# Refining a nanobody against an LCI fold protein

The target is an LCI fold domain-containing protein from Morganellaceae, possibly a single domain of the full protein.

Target sequence: MFKKLLMVGAMAAGVFMSSNAMALNKCQNDNVPRNIGGNLYEMYIVNPTDNFANTFERFGIKWYFKGKMGKCEFHTGRPAYQAYYQGRK

Starting nanobody sequence: QVQLVESGGGLVQPGGSLRLSCAASGITFSDHDMGWYRQAPGKQRELVARSFSSGLTVYADSVKGRFTISRDNDKSTVYLQMNSLKPEDTAVYYCNIPPTRYGDEIEPISWGQGTQVTVSS

Modelled complex:
Amino acid sequence: MFKKLLMVGAMAAGVFMSSNAMALNKCQNDNVPRNIGGNLYEMYIVNPTDNFANTFERFGIKWYFKGKMGKCEFHTGRPAYQAYYQGRK
Amino acid sequence: QVQLVESGGGLVQPGGSLRLSCAASGITFSDHDMGWYRQAPGKQRELVARSFSSGLTVYADSVKGRFTISRDNDKSTVYLQMNSLKPEDTAVYYCNIPPTRYGDEIEPISWGQGTQVTVSS
């Protein structure tokens, strides 16, 4: 069974297990700050590639990378990647 | 219509534990990010923890290491395990679904009614 899974679809661990999870979540609003308490803000960044800066400045806030959120789908059906950031104003 | 029902709040001594639950209906639960916020009297509502549908979790610095967010997709429920509770954790705790946008469609933010947590000696 292990060899069969590796040969037929090492992708099968990804493909089979992700056939229900292969549907992409919608991309969150790109570059839209939201207050999450006090002076702390959150923001999502959507990129065509899975590369995200550790920090950057925008809207008078220094933003810090908190994690990747994985692939998402634009309204046009095009795939993208998104990440989660926080920063203090 | 979306409904969020929190439970598990109460009065507890400092150092104690509580487990909050938030049952969701009216959505495809596994597709949604879920969050816990809290609001103490006279303060702004603040993010405590968020469970992203991607599996990412984030925590407020004040609760990191003491609180754990988790989800059970089969029960459409998000949990907040709160350990080592402090008087500063006293607040009404709300679960929420943050707003989402897909093309021209906007799903508004959804809040539960809240559950009171009181940490008092």
């Amino acid at each position: 069974m292990f060899k069969k899974l590796l040969m037929v679809g090492a992708m099968a661990a990804g493909v089979f297990m992700s056939s229900n999870a292969m549907a992409l979540n919608k991309c969150q609003n790109d570059n839209v700050p939201r207050n999450i308490g006090g002076n702390l803000y959150e923001m999502y960044i959507v990129n065509p590639t899975d590369n995200f800066a550790n920090t950057f400045e925008r809207f008078g806030i220094k933003w810090y990378f908190k994690g990747k959120m994985g692939k998402c789908e634009f309204h046009t059906g095009r795939p993208a990647y998104q990440a989660y950031y926080q920063g203090r104003k | 219509q979306v409904q969020l029902v929190e439970s598990g709040g109460g009065l507890v001594q400092p150092g104690g534990s509580l487990r909050l639950s938030c049952a969701a209906s009216g959505i495809t639960f596994s597709d949604h990010d879920m969050g816990w916020y809290r609001q103490a009297p006279g303060k702004q509502r603040e993010l405590v923890a968020r469970s992203f549908s991607s599996g990412l979790t984030v925590y407020a610095d004040s609760v990191k290491g003491r609180f754990t967010i988790s989800r059970d997709n089969d029960k459409s429920t998000v949990y907040l395990q709160m350990n080592s509770l402090k008087p500063e954790d006293t607040a009404v705790y709300y679960c929420n679904i943050p707003p989402t946008r897909y093309g021209d469609e906007i799903e508004p933010i959804s809040w539960g009614q809240g559950t009171q947590v009181t940490v008092s000696s």

Both chains are numbered sequentially, without an antibody numbering scheme. All structures and binding outcomes described here come from computation, not measurement.

The site spans the target's strands and neighboring loops. The binder's framework residues Y37 and L47 rest against target I36. In the binding loop CDR2, binder F52 lies against target Y44, M69 and Y84, while binder R50 forms a salt bridge with target E42. CDR3 reaches target K26, N29, R34 and H75.

Each mutant is built from, and compared with, the template: the most favorable design up to that point.

## 1. Positions 33, 100 and 105

The first mutant combines D to N at position 33, T to I at position 100 and E to D at position 105. In terms of predicted binding, it is superior to the starting design.

In CDR3, binder T100 only grazes target Q28, whereas the larger, nonpolar I100 sits firmly against it. In CDR1, position 33 loses its negative charge but keeps only light contact with target Q28, Y44 and M69. Position 105, in CDR3, has no lasting contact in either form. Closer packing and the removal of a charge near the interface are both plausible benefits, but their effects cannot be separated. This mutant becomes the template.

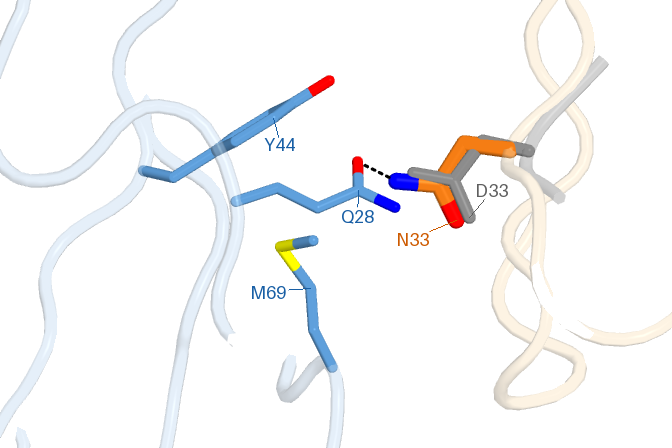
D to N at position 33 is shown near target Q28, Y44 and M69, with the old side chain gray, the new one orange and target residues blue. Only one of the repeated predictions is pictured each time, with dashes for its possible hydrogen bonds; the description keeps to bonds found in a majority of the models.

## 2. Positions 31, 50 and 101

This mutant carries D to N at position 31, R to Y at position 50 and R to K at position 101. Relative to the template, the predicted interaction is far weaker.

In the template, binder D31 rests against target N25, and binder R101 skims target C27, Q28, N29 and V32. Binder R50 pairs with target E42 despite the like charge of target R34 nearby. Tyrosine cannot form that salt bridge, which may matter, but the mutant has no reliably modelled placement from which to judge. The template stays.

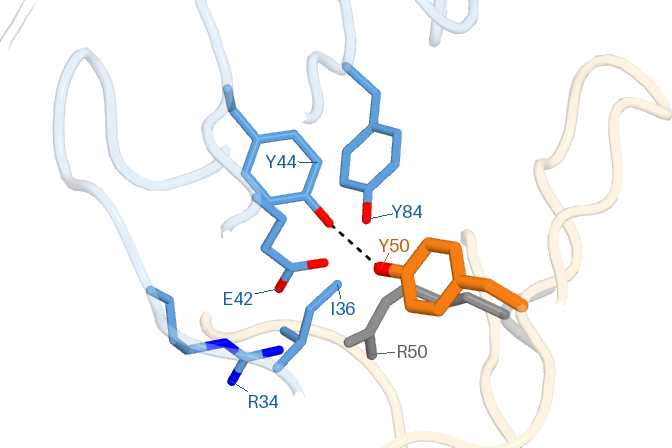
R to Y at position 50 is shown with target R34, I36, E42, Y44 and Y84.

## 3. Position 102

The substitution Y to H at position 102 seems not to matter for predicted binding.

Like the tyrosine, binder H102 lies against target K26, F74 and H75, and it adds a hydrogen bond to the backbone of target C27. A smaller aromatic ring apparently serves here, although the extra bond brings no evident advantage. The template keeps Y102.

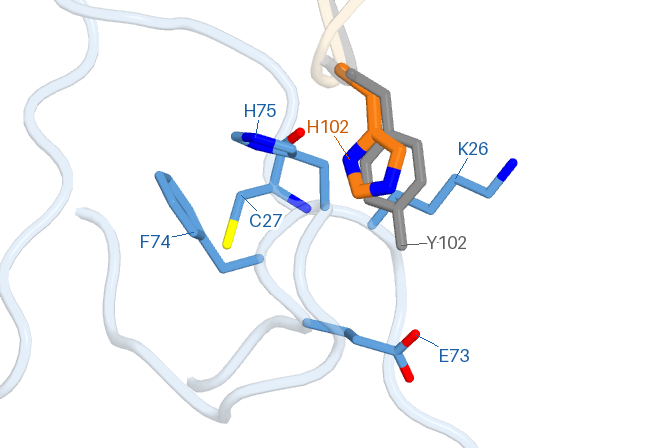
Y to H at position 102 is shown with target K26, C27, E73, F74 and H75.

## 4. Positions 50, 101 and 102

The mutant with R to H at position 50, R to N at position 101 and Y to R at position 102 is predicted to bind the target worse.

Binder H50 hydrogen-bonds to target E42 and contacts target Y84, but the salt bridge is gone. Binder N101 makes a backbone-to-backbone bond with target N29. Binder R102 gains a salt bridge to target D30 and keeps F74, but gives up K26 and H75. Elsewhere, binder D31 and S54 gain hydrogen bonds, while binder Y37 leaves target I36 and binder P99 leaves target N29 and R34. The new polar contacts apparently do not repay these losses, and the mutant is set aside.

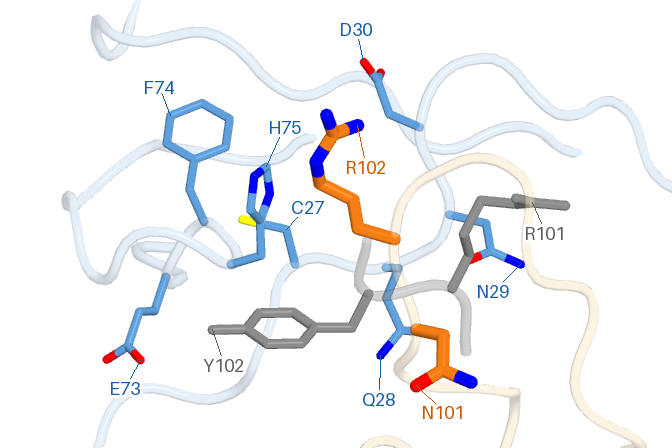
Y to R at position 102 and R to N at position 101 are shown with target Q28, N29, D30, F74 and H75.

## 5. Position 52

Calculations indicate that F to I at position 52 strongly disfavors complex formation.

The ring of binder F52 spans target Y44, M69 and Y84, whereas isoleucine retains only M69. Binder S53 also loses its hydrogen bond to target N25, and binder Y102 its contact with target F74. Hydrophobicity alone seems insufficient: a short, branched side chain covers this patch less well than a flat ring. F52 stays.

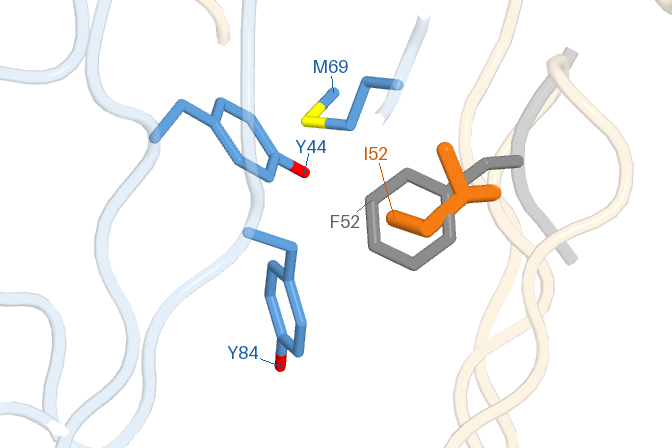
F to I at position 52 is shown with target Y44, M69 and Y84.

## 6. Positions 31, 52 and 56

Together, D to S at position 31, F to Y at position 52 and L to Q at position 56 presumably make the binder far inferior to the template in predicted binding.

No dependable arrangement of this complex emerges. In the template, binder D31 meets target N25, F52 covers its hydrophobic patch, and L56 in CDR2 rests against target G67. The two CDR2 substitutions add polar groups to nonpolar contacts, which could be costly, but no single substitution can be blamed. None is kept.

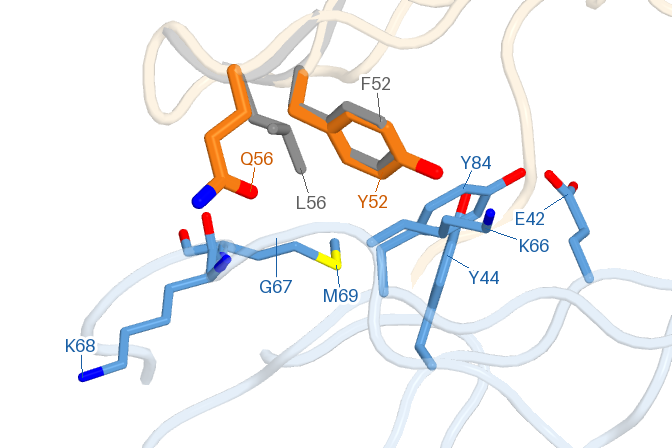
F to Y at position 52 and L to Q at position 56 are laid onto the template's pose beside target Y44, G67, M69 and Y84.

## 7. Position 52

With F to W at position 52, the modelled interaction is much weaker than that of the template.

Binder W52 meets target Y44, M69 and Y84, just as phenylalanine does, so the contacts do not explain the result. The larger ring system may simply fit the space poorly. The template retains F52.

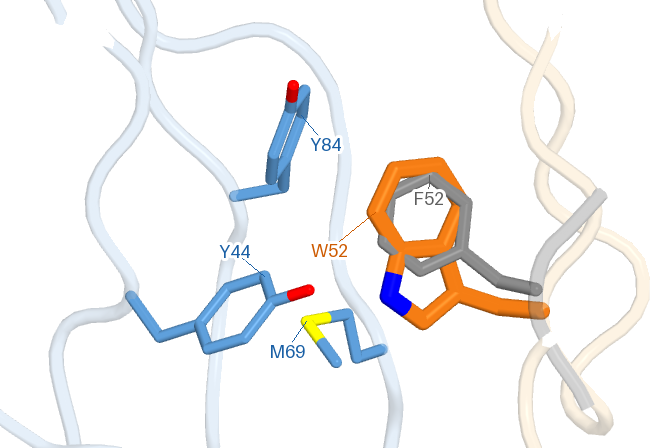
F to W at position 52 is shown with target Y44, M69 and Y84.

## 8. Position 53

The substitution S to Y at position 53 appears to help predicted binding.

Binder S53, in CDR2, offers a hydrogen bond to target N25. Tyrosine instead lays its ring against target N25 and M69, while binder D31 gains a hydrogen bond to N25. The likely benefit is that more surface is covered beside F52 without leaving N25 short of a polar partner. This mutant becomes the template.

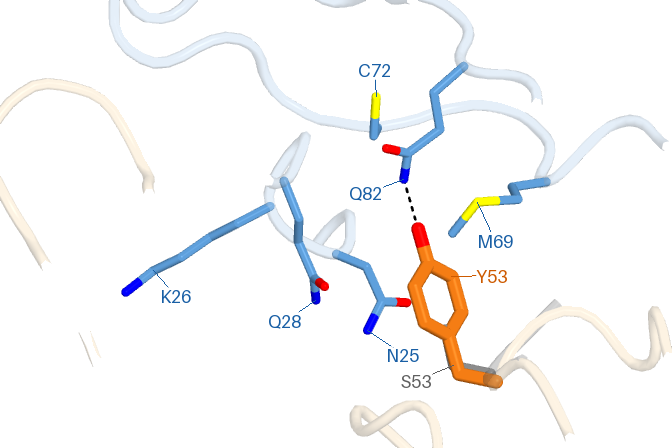
S to Y at position 53 is shown with target N25, M69 and neighboring residues.

## 9. Position 100

The mutant with I to Y at position 100 is expected to bind the target less well.

Both side chains contact target Q28, but with tyrosine the flanking binder residues P99 and R101 lose backbone hydrogen bonds to target N29. The bulky ring probably shifts CDR3 without finding a new partner. I100 is retained.

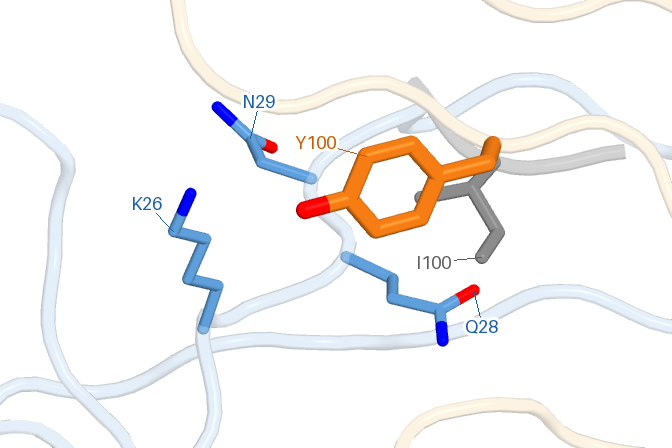
I to Y at position 100 is shown with target K26, Q28 and N29.

## 10. Positions 33, 101 and 103

Calculations indicate that combining N to D at position 33, R to K at position 101 and G to S at position 103 greatly disfavors the complex.

Binder D33 hydrogen-bonds to target Y44, as N33 does in the current template. Binder K101, however, loses the backbone bonds to target N29 and only brushes the target loop. Position 103 loses its faint contact with target H75. Binder D31, I100 and Y102 also lose contacts with target N25, Q28 and F74, respectively. The pattern suggests a loosened CDR3, although the restored charge at position 33 could contribute. The template is unchanged.

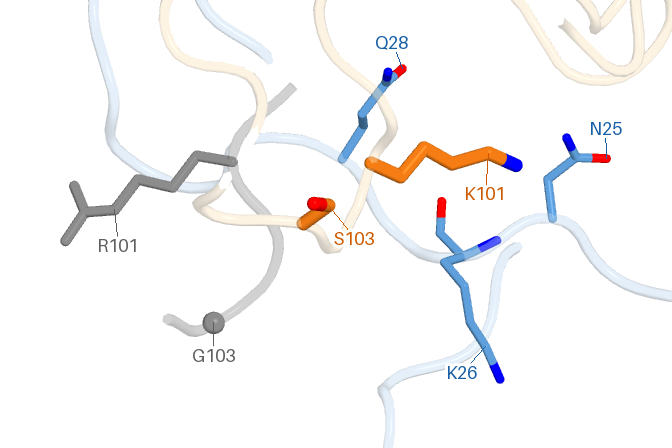
R to K at position 101 and G to S at position 103 are shown near target N25, K26 and Q28, with the old binder laid onto the new pose.

## 11. Position 33

In terms of predicted binding, N to W at position 33 makes the binder inferior to the template.

Binder W33 preserves the hydrogen bond to target Y44 and presses against target Q28, Y44 and M69. Binder S54, L56 and R101 gain contacts too. However, binder D31 loses its hydrogen bond to target N25, and binder P99 its backbone bond to target N29. The added bulk may displace neighboring interactions worth more than those it creates. N33 stays.

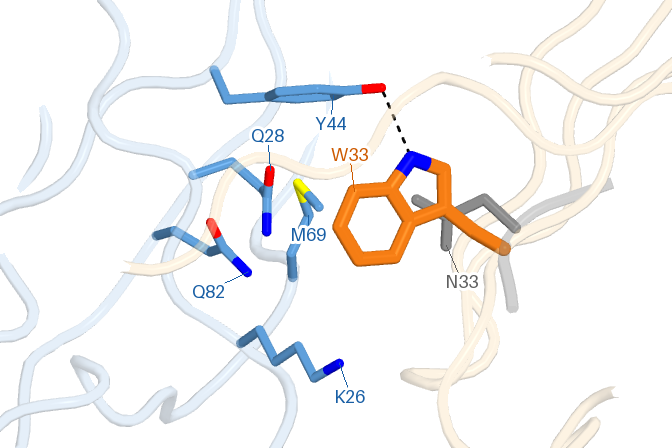
N to W at position 33 is shown with target K26, Q28, Y44, M69 and Q82.

## 12. Position 53

Relative to the template, Y to D at position 53 weakens the computed interaction.

Binder D53 hydrogen-bonds to target N25, as serine did, but gives up the ring's contact with target M69. Binder D31 trades its bond to N25 for a backbone bond to target Q28. Both small polar residues fare worse than tyrosine, suggesting that coverage matters more here than a direct hydrogen bond. Y53 is kept.

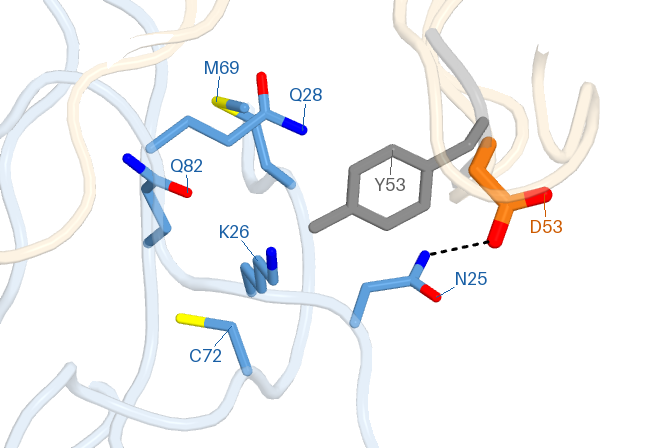
Y to D at position 53 is shown with target N25, M69 and neighboring residues.

## 13. Positions 54, 99 and 102

The combination of S to T at position 54, P to K at position 99 and Y to H at position 102 seems to hurt predicted binding severely.

Binder T54 stays against target M69 and adds a bond to its backbone. Binder P99 rests against target R34 and bonds through its backbone to target N29, whereas K99 merely grazes R34. Binder H102 moves to target Q28, abandoning the tyrosine's contacts with target K26, E73, F74 and H75, and binder R101 loses a backbone bond to N29. Since histidine alone was tolerated in an earlier template, suspicion falls on K99, which replaces a rigid residue with a flexible, positive one near R34. This remains an inference, and all three substitutions are dropped.

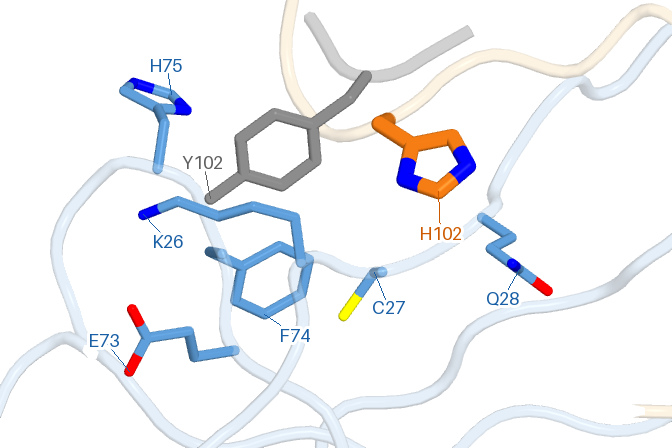
Y to H at position 102 is shown with target K26, Q28, E73, F74 and H75.

## 14. Positions 33, 103 and 109

The mutant with N to T at position 33, G to S at position 103 and I to Q at position 109 is predicted to bind worse.

Binder T33 no longer bonds to target Y44. In CDR3, S103 sits closer against target H75 than glycine does, while Q109 loses the isoleucine's light contact with target R34. Hydrogen bonds from binder D31 to target N25, and from the backbone of binder P99 and R101 to target N29, are also lost. This thinner network may explain the decline, whichever substitution causes it. The template stands.

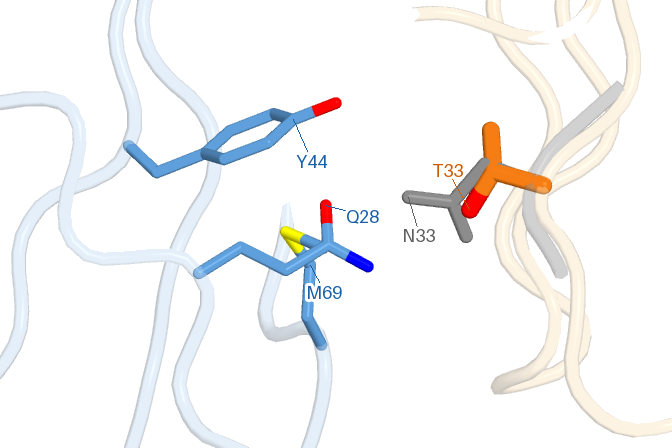
N to T at position 33 is shown with target Q28, Y44 and M69.

## 15. Position 99

Calculations indicate that P to W at position 99 heavily disfavors complex formation.

Binder W99 loses the proline's contacts with target N29 and R34 and only just reaches target Q28. Binder D31, N33 and Y37 lose their contacts with target N25, Y44 and I36, respectively. Binder S54 gains a bond to the backbone of target K68, and binder D61 a salt bridge to target R88, but these do not compensate. Such scattered changes suggest that the compact, rigid proline helps seat the whole binder. P99 stays.

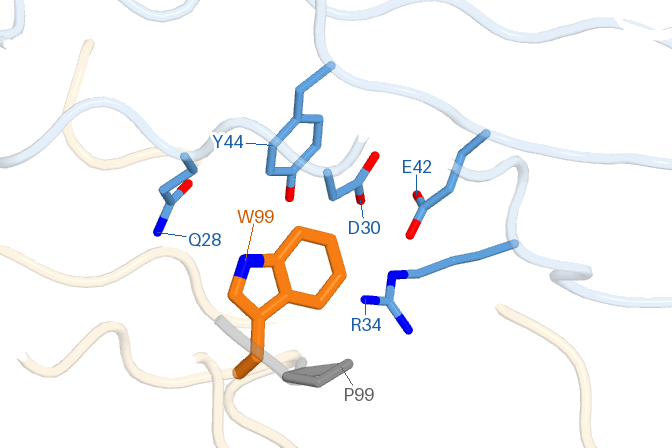
P to W at position 99 is shown with target Q28, D30, R34, E42 and Y44.

## 16. Position 102

In predicted binding, Y to W at position 102 leaves the binder on par with the template.

Binder W102 keeps the contacts with target K26, F74 and H75. It replaces the tyrosine's hydrogen bonds to target E73 and the F74 backbone with packing against E73 and a bond to its backbone. Binder E107 gains a salt bridge to target K26, and binder R50 no longer lies close to target R34, with no net benefit. This spot seems to accept aromatic rings of different sizes. Y102 remains.

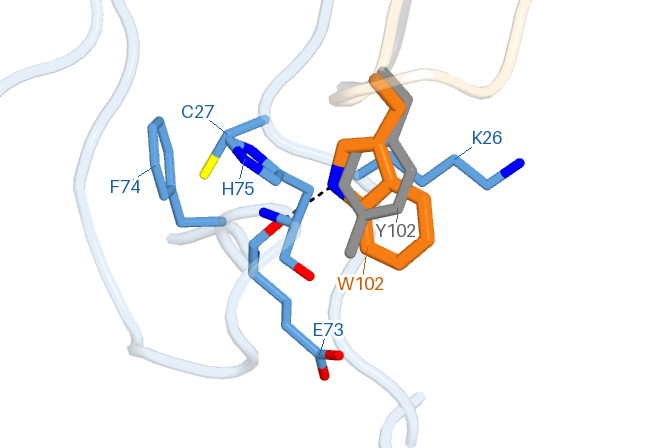
Y to W at position 102 is shown with target K26, C27, E73, F74 and H75.

## 17. Position 52

Relative to the template, F to L at position 52 makes the predicted interaction weaker.

Binder L52 keeps target M69 and Y84 but loses Y44. Binder P99 and R101 lose backbone bonds to target N29, although R101 gains one to target Q28. The penalty is milder than that of isoleucine in the earlier template, perhaps because leucine still reaches Y84. F52 is retained.

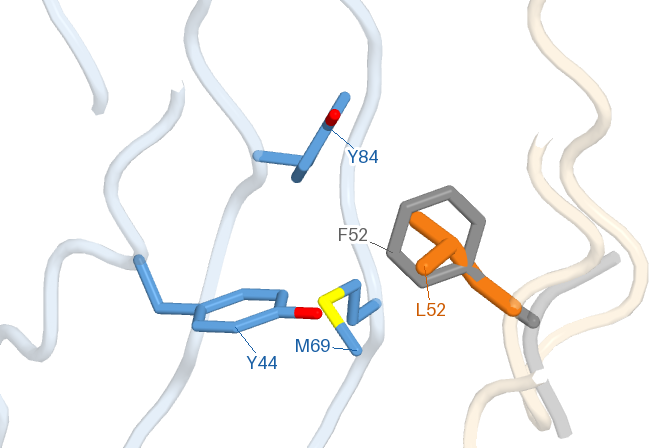
F to L at position 52 is shown with target Y44, M69 and Y84.

## The final design

The best design is mutant 8, which carries D to N at position 33, S to Y at position 53, T to I at position 100 and E to D at position 105. It is predicted to bind far better than the starting nanobody, and its interface is modelled with confidence.

Final sequence: QVQLVESGGGLVQPGGSLRLSCAASGITFSDHNMGWYRQAPGKQRELVARSFYSGLTVYADSVKGRFTISRDNDKSTVYLQMNSLKPEDTAVYYCNIPPIRYGDDIEPISWGQGTQVTVSS

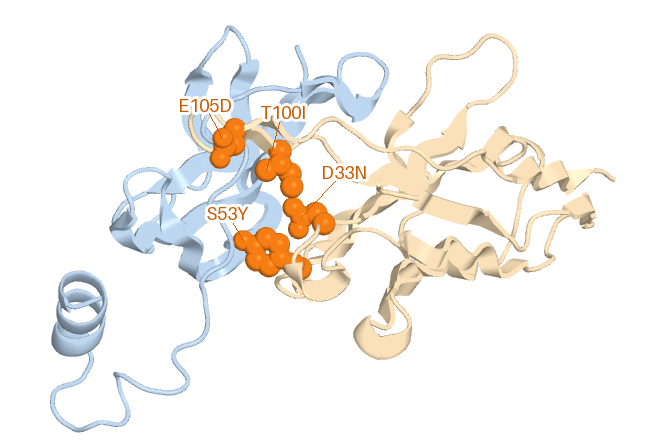
The whole final complex is shown with the target pale blue, the binder pale orange and the side chains that differ from the start as orange spheres.

## What the target wants from a binder

The predictions favor phenylalanine at binder position 52, spanning target Y44, M69 and Y84. Neither aliphatic replacement nor the larger tryptophan matches it. Beside it, they favor tyrosine at position 53 over a small polar residue, covering target N25 and M69.

In CDR3, they favor proline at position 99 against target R34, and isoleucine over tyrosine at position 100 against target Q28, with the backbone of P99 and R101 bonded to target N29. Position 102 accommodates tyrosine, histidine or tryptophan against target K26, F74 and H75.

The favored design also pairs binder D31 with target N25, binder N33 with target Y44, and binder R50 with target E42. Its framework holds target N35 to G38 through Y37, Q44 and L47. These preferences are less certain, because D31, R50 and R101 are changed only in combinations and the framework is never varied.

The predictions argue against bulky rings at positions 33, 99 and 100, and against gaining new contacts at the expense of the hydrogen bonds to target N25 and N29.